Researcher: The target is catechol 2,3-dioxygenase.

Target sequence: MNLNQVTISVKNVEKSIEFYQKLGLNLIVKSLPDYARFECIDGGDATFSLHRNEEANNGTWIYFEVDNVDIKINELLENDFIIDELPEDKPWLWREARLKDLDNNIIIIYNAGENRKSPPWRI

Starting binder: SEKEKEKAYLYYANIALDFLKILDIELYELMKENVNKFKDKNVKLKLLYIFNRGIQRAREFYEEGEISYEEYLEMKKVIMKAKEILKKIN

A model of the two together, with the target as the first chain:
């Protein structure tokens, strides 16, 4: 099986569309007020969706891979994004930065290369 | 001129630094170390990070009743001015 679509809960789909478009996703489906779907342009088949939920909570962590974390974060900072953690090399051999969406869902912008699937401790 | 932009940045950035002392001591200390090093591109990124969080902290202070709406707007205006000039330097 292949994991290639994730849906997250947001309180306001229309406002979250604006956020995720500014983040760099391409909107492909819009069914307001309840639903939106995006494609990820950077060489993947993955799609990402928003579903309206007035009780939305911040239990989901969302990872977006980019070629260069530092360049991406600079672009986001110049576009007035609030970044919670600036780019840093992690003990698990990924480079990561962190922000939150409008509903406090955690977003991690990262690059891991071969260490995404094949870290030295792979079983 | 480039020197005029740098002087304007420093003017607004030092006022913003004074605001951060009230708003968030950790951001204040980080900015204090970096405010004059704005020509280094890694420092420029750090200053943008500080400014964006500083605006968020000012909004939070207003929402918590610590400052007036007018005080919040002034803090935001100064921080935004410093940030917009910084983006144009170099």
């Amino acid at each position: 099986m292949n994991l290639n679509q994730v849906t997250i809960s947001v309180k306001n789909v229309e406002k979250s569309i604006e956020f995720y478009q500014k983040l760099g996703l391409n909107l492909i489906v819009k069914s307001l007020p309840d639903y939106a779907r995006f494609e990820c342009i950077d060489g993947g088949d993955a799609t990402f969706s928003l579903h309206r939920n007035e009780e939305a909570n911040n239990g989901t962590w969302i990872y977006f891979e980019v070629d260069n974390v530092d360049i991406k974060i600079n672009e986001l900072l110049e576009n007035d994004f609030i970044i919670d953690e600036l780019p840093e090399d992690k003990p698990w051999l990924w480079r990561e930065a962190r922000l939150k969406d409008l509903d406090n869902n955690i977003i991690i912008i990262y690059n891991a290369g071969e260490n995404r699937k094949s870290p030295p401790w792979r079983i | 001129s480039e020197k005029e932009k740098e002087k304007a940045y420093l003017y607004y950035a030092n006022i913003a630094l004074d605001f951060l002392k009230i708003l968030d001591i950790e951001l204040y200390e980080l900015m204090k170390e970096n405010v004059n090093k704005f020509k280094d591109k890694n420092v420029k990124l750090k200053l943008l990070y500080i400014f964006n969080r500083g605006i968020q902290r000012a909004r939070e202070f207003y929402e918590e009743g610590e400052i007036s709406y007018e005080e919040y707007l002034e803090m935001k205006k100064v921080i935004m001015k410093a940030k917009e000039i910084l983006k144009k330097i170099n």

All structures here are computed, so every effect on binding is a prediction rather than a measurement.

What happens when the binder carries L48Q?

Modeller: L48, on binder helix 3, rests against target L77. Predicted affinity decreases, and the mutant has no reliable placement on the target. A polar amide probably makes a poor partner for that leucine. The starting binder remains the reference, the design each new mutant is built on and compared with.

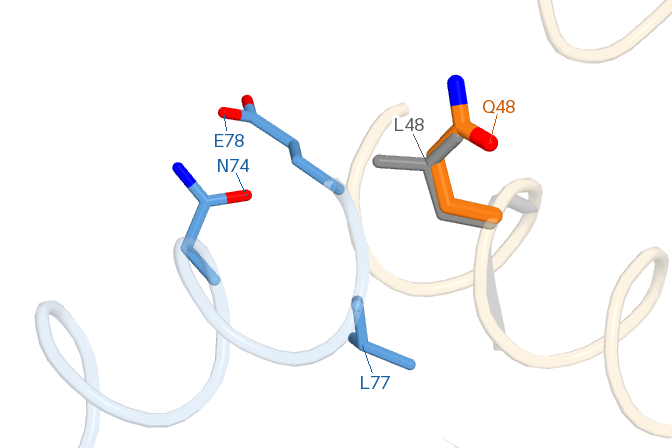
L48Q is overlaid on the reference pose near target N74, L77 and E78, with the old side chain gray, the new one orange and target residues blue. These views use one predicted model apiece and draw its polar contacts as dashes; a bond that most other predictions lack is treated as absent in the text.

Researcher: What about I55V?

Modeller: I55, also on helix 3, has no stable contact with the target. Predicted binding is improved, making this the reference. Valine has none either, but binder R53 now meets target I82, and binder K83 hydrogen-bonds to the backbone of target L77. Target D80 loses both a repulsive neighbour, binder E84, and its salt bridge to binder K87. The smaller side chain may let the helices settle differently.

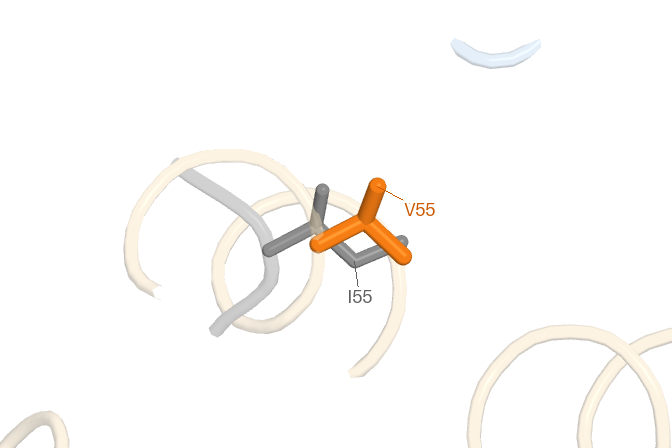
I55V is shown with no target residue near enough to draw.

Researcher: And Y49K/R53K?

Modeller: Binder Y49 lies against target L77, I83 and L86. Binder R53 touches target I82, hydrogen-bonds to the I83 backbone and pairs with D84. Predicted affinity decreases sharply, so the reference stands. No dependable bound arrangement emerges. Losing the aromatic cover over a hydrophobic patch is a plausible cause, though either mutation could contribute.

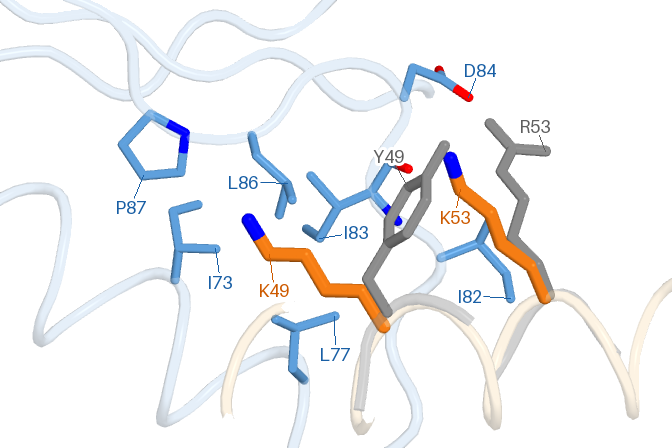
Y49K/R53K is overlaid on the reference pose beside target I73, L77, I82, I83, D84, L86 and P87.

Researcher: How does Y49W/M80K fare?

Modeller: Y49 covers that patch, while M80, on binder helix 4, only grazes target D80. Predicted binding is greatly improved, and both mutations enter the reference. W49 keeps the tyrosine's contacts and adds a hydrogen bond to the backbone of target I83. Binder K80 forms a salt bridge with target D80, while binder R53 leaves target I82. Both new bonds may help, but their shares cannot be separated.

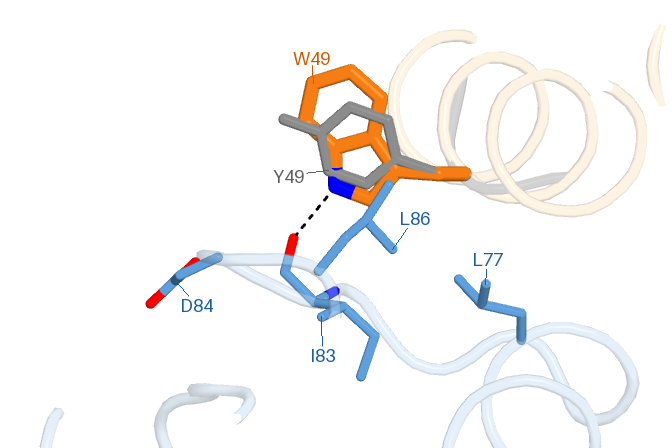
Y49W is shown with target L77, I83, D84 and L86.

Researcher: What does N52D do?

Modeller: N52, on binder helix 3, hydrogen-bonds to the target backbone at L77 and F81 and sits against D80. There is a large decrease in predicted affinity, with no convincing pose, so asparagine stays. Aspartate's side chain cannot donate hydrogen bonds to backbone carbonyls, and its charge probably repels target D80.

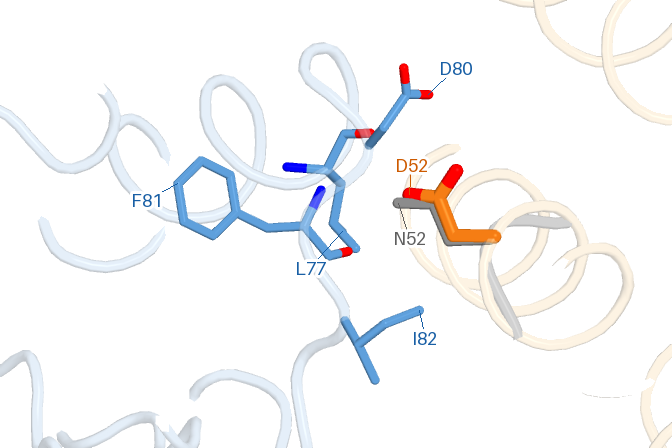
N52D is overlaid on the reference pose near target L77, D80, F81 and I82.

Researcher: And K80T?

Modeller: Binder K80 pairs with target D80. Predicted binding is strongly reduced, and lysine is kept. Threonine makes no lasting target contact, presumably being too short to reach and lacking the complementary charge.

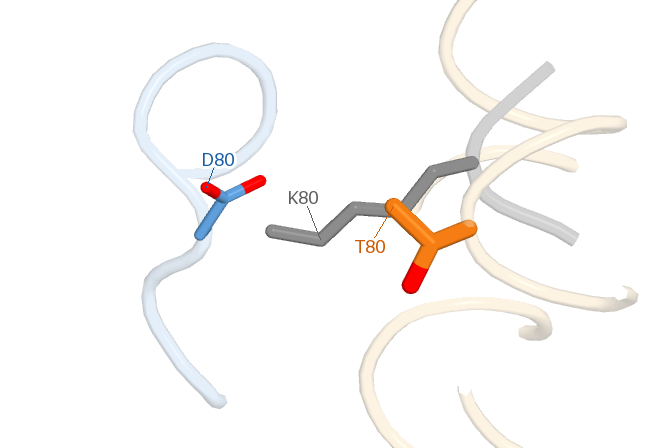
K80T appears beside target D80.

Researcher: What follows from L45A?

Modeller: L45, on binder helix 3, leans on target N74 and L77. Predicted affinity decreases steeply, leaving the reference as it is. Alanine only brushes those residues, suggesting that this position needs a longer side chain.

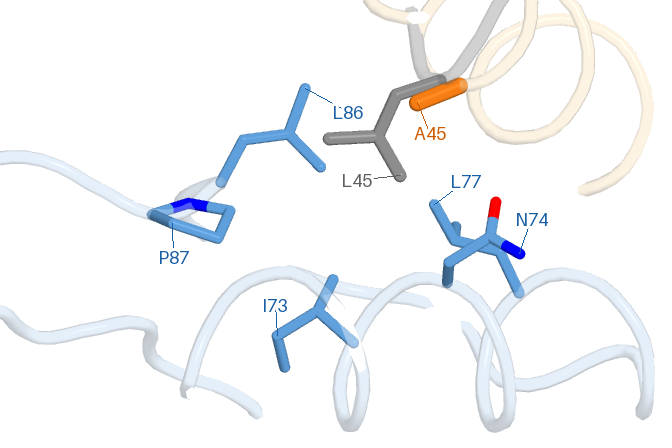
L45A is shown with target I73, N74, L77, L86 and P87.

Researcher: How about L48V?

Modeller: Binder L48 contacts target L77. Predicted binding is much reduced, so leucine remains. The mutant cannot be placed with confidence. Since glutamine also loses here, the position probably needs leucine's reach and shape as well as its nonpolar character.

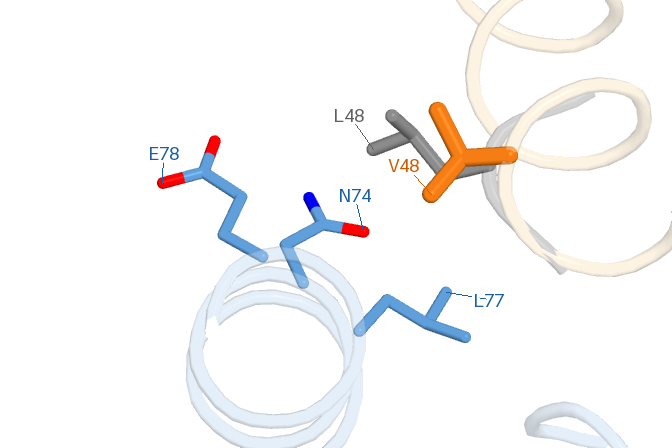
L48V appears with target N74, L77 and E78.

Researcher: What is the effect of K83T?

Modeller: K83, on binder helix 4, hydrogen-bonds to the backbone of target L77, lies along E78 and forms a salt bridge with D80. Predicted affinity decreases greatly, and the mutation is dropped. No trustworthy pose remains, likely because a short, neutral side chain cannot replace those interactions.

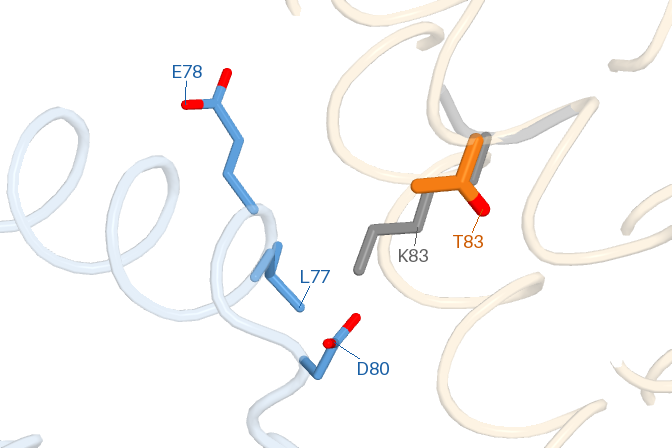
K83T is overlaid on the reference pose by target L77, E78 and D80.

Researcher: And N52L/K80H?

Modeller: Binder N52 bonds to the target backbone at L77 and F81, and both it and binder K80 engage target D80. The pair leaves predicted binding severely reduced, and the reference holds. The bound position is uncertain. Leucine's side chain cannot hydrogen-bond, and histidine is shorter than lysine and mostly neutral, so either could be responsible.

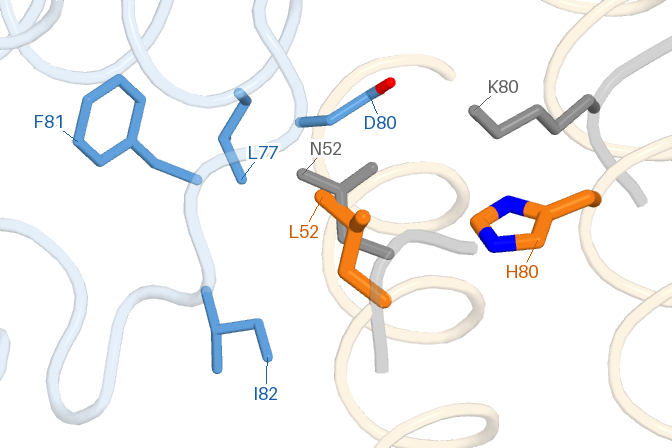
N52L/K80H is shown with target L77, D80, F81 and I82.

Researcher: What happens with L45M?

Modeller: Binder L45 touches target N74 and L77. Predicted affinity increases, and M45 joins the reference. Methionine keeps both contacts and extends to target D70, L86 and P87. Its long, flexible chain seems to cover more of the surface, consistent with the loss on shortening to alanine.

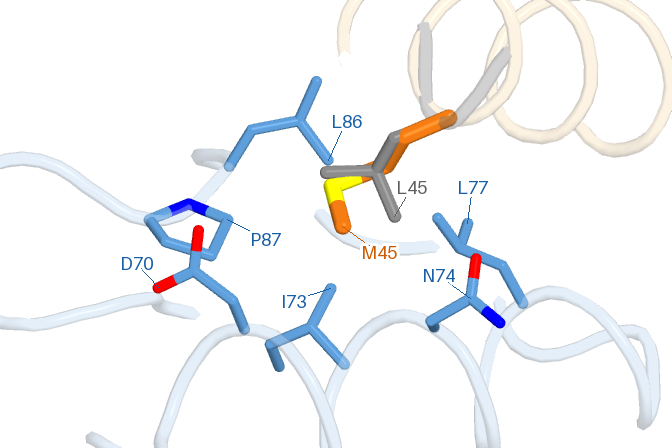
L45M appears among target D70, I73, N74, L77, L86 and P87.

Researcher: How does M45L/K80R compare?

Modeller: Binder M45 spans that wider surface, and binder K80 pairs with target D80. Predicted binding is reduced, so neither mutation is kept. Leucine reaches only target N74 and L77, arginine scarcely meets target D80, and binder R53 loses its hydrogen bond to target I83. Undoing the methionine gain probably contributes, and arginine's own effect is unresolved.

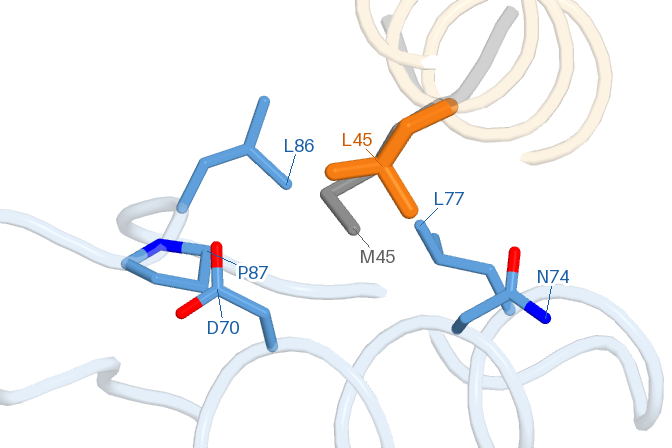
M45L is shown with target D70, N74, L77, L86 and P87.

Researcher: What about K83R?

Modeller: Binder K83 engages target L77, E78 and D80. A large decrease in predicted affinity keeps lysine in place. Arginine retains only the salt bridge to target D80. Elsewhere, binder M45 loses target N74, and binder R53 loses its bond to target I83. Charge alone appears insufficient, perhaps because the broad guanidinium group fits poorly here.

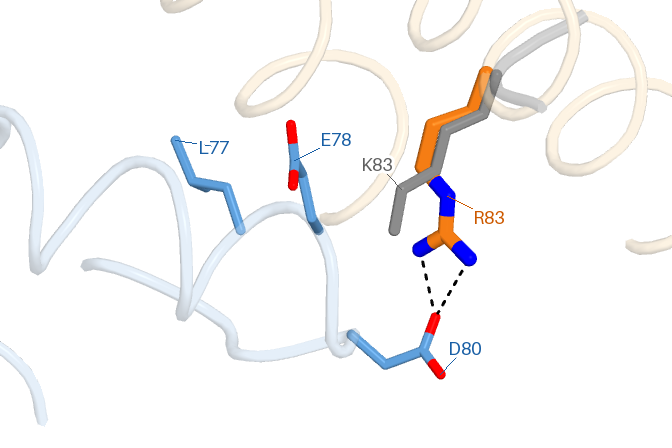
K83R appears beside target L77, E78 and D80.

Researcher: And R53E/Q56M?

Modeller: On binder helix 3, R53 hydrogen-bonds to the backbone of target I83, and Q56 rests on target I82. Predicted binding is heavily reduced, and both mutations are discarded. M56 still contacts target I82, whereas E53 merely skims I82 and I83. The lost bond and a negative charge near target D84 make glutamate the likelier cause, though it is not isolated.

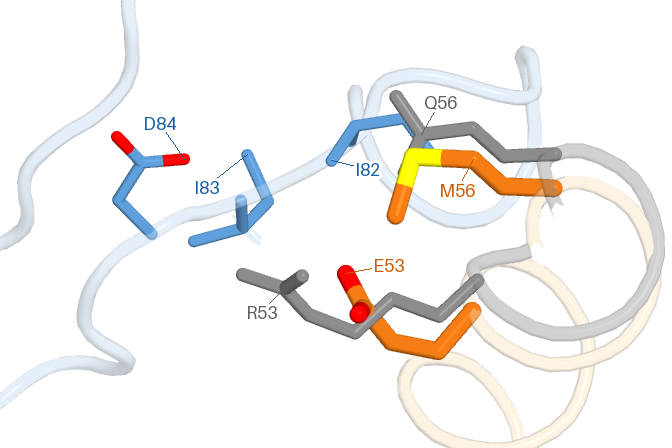
R53E/Q56M is shown with target I82, I83 and D84.

Researcher: What does K83A give?

Modeller: Binder K83 links the backbone of target L77 with E78 and D80. Predicted affinity decreases sharply, so the reference stays. Alanine makes no persistent target contact. Binder K87 picks up a salt bridge to target D80, which apparently cannot compensate.

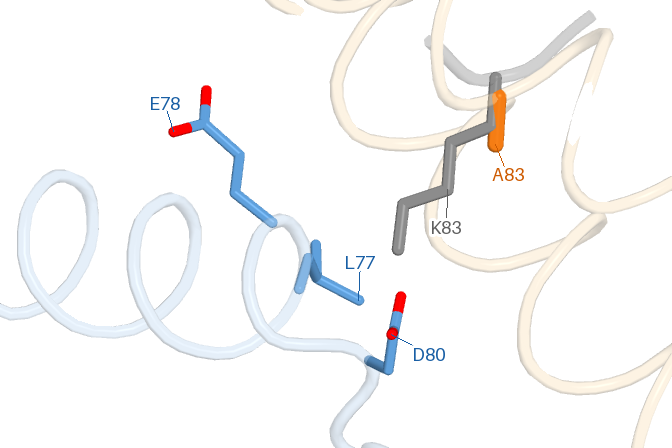
K83A appears with target L77, E78 and D80.

Researcher: How about E33K/Q56K?

Modeller: E33, on binder helix 2, has no regular target partner, while binder Q56 touches target I82. Predicted binding is essentially unchanged, and the reference is retained. K33 also lacks a partner, and K56 maintains the contact, probably through its hydrocarbon stem.

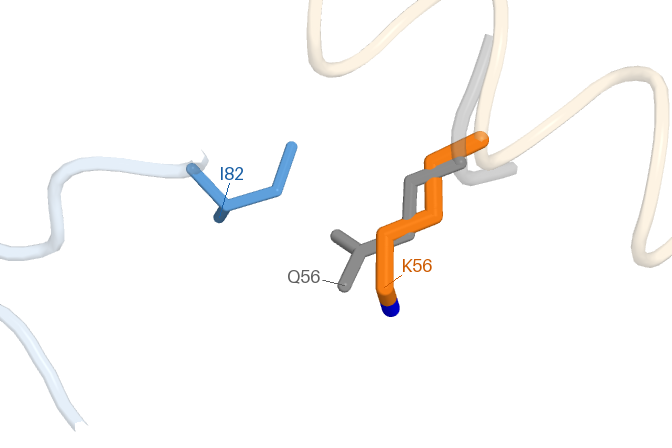
Q56K is shown beside target I82.

Researcher: And R53M/K83N?

Modeller: Binder R53 bonds to the backbone of target I83, and binder K83 holds target L77, E78 and D80. Predicted binding is greatly reduced, and neither mutation is adopted. M53 only grazes target I82, and N83 hardly reaches target D80, which again pairs with binder K87. The missing polar bonds likely explain the loss, although the two mutations' effects cannot be separated.

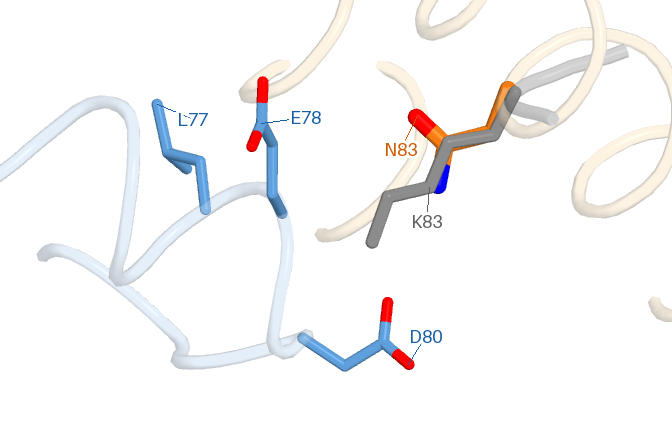
K83N appears near target L77, E78 and D80.

Researcher: Which design is best overall?

Modeller: The reference carrying L45M/Y49W/I55V/M80K. Its predicted binding is greatly improved over the start, and its interface is modelled with confidence.

Final binder: SEKEKEKAYLYYANIALDFLKILDIELYELMKENVNKFKDKNVKMKLLWIFNRGVQRAREFYEEGEISYEEYLEMKKVIKKAKEILKKIN

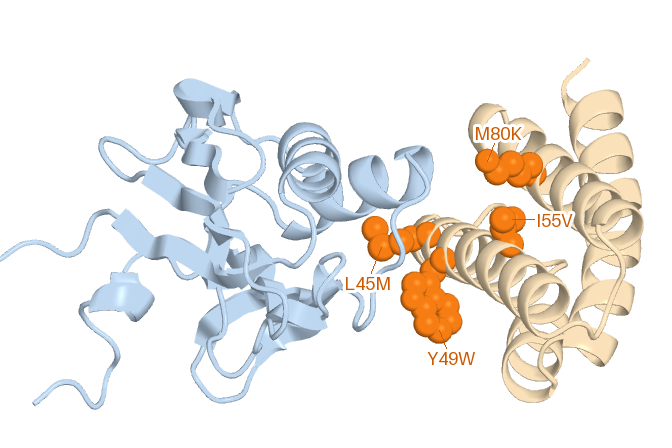
The whole final complex shows the target in pale blue and the binder in pale orange, with side chains that differ from the start as orange spheres.

Researcher: What does this target want from a binder?

Modeller: The predictions favor generous nonpolar cover around target L77, I83 and L86. Binder helix 3 supplies it through a long methionine at 45, leucine at 48 and a large aromatic at 49, where tryptophan also offers a hydrogen bond. They also favor donors to the target's exposed backbone, especially binder N52 and K83, and probably R53.

On binder helix 4, lysines at 80 and 83 suit the acidic target D80, while binder K87 lies against target E78. Valine at binder position 55 seems to help indirectly, and position 56 keeps its contact with target I82 as glutamine, methionine or lysine.

The predictions argue against shortening binder positions 45, 48, 80 or 83, making 48 polar, or putting an acid at 52 and possibly 53. Even conservative swaps need care, since L48V and K83R both sharply decrease predicted affinity.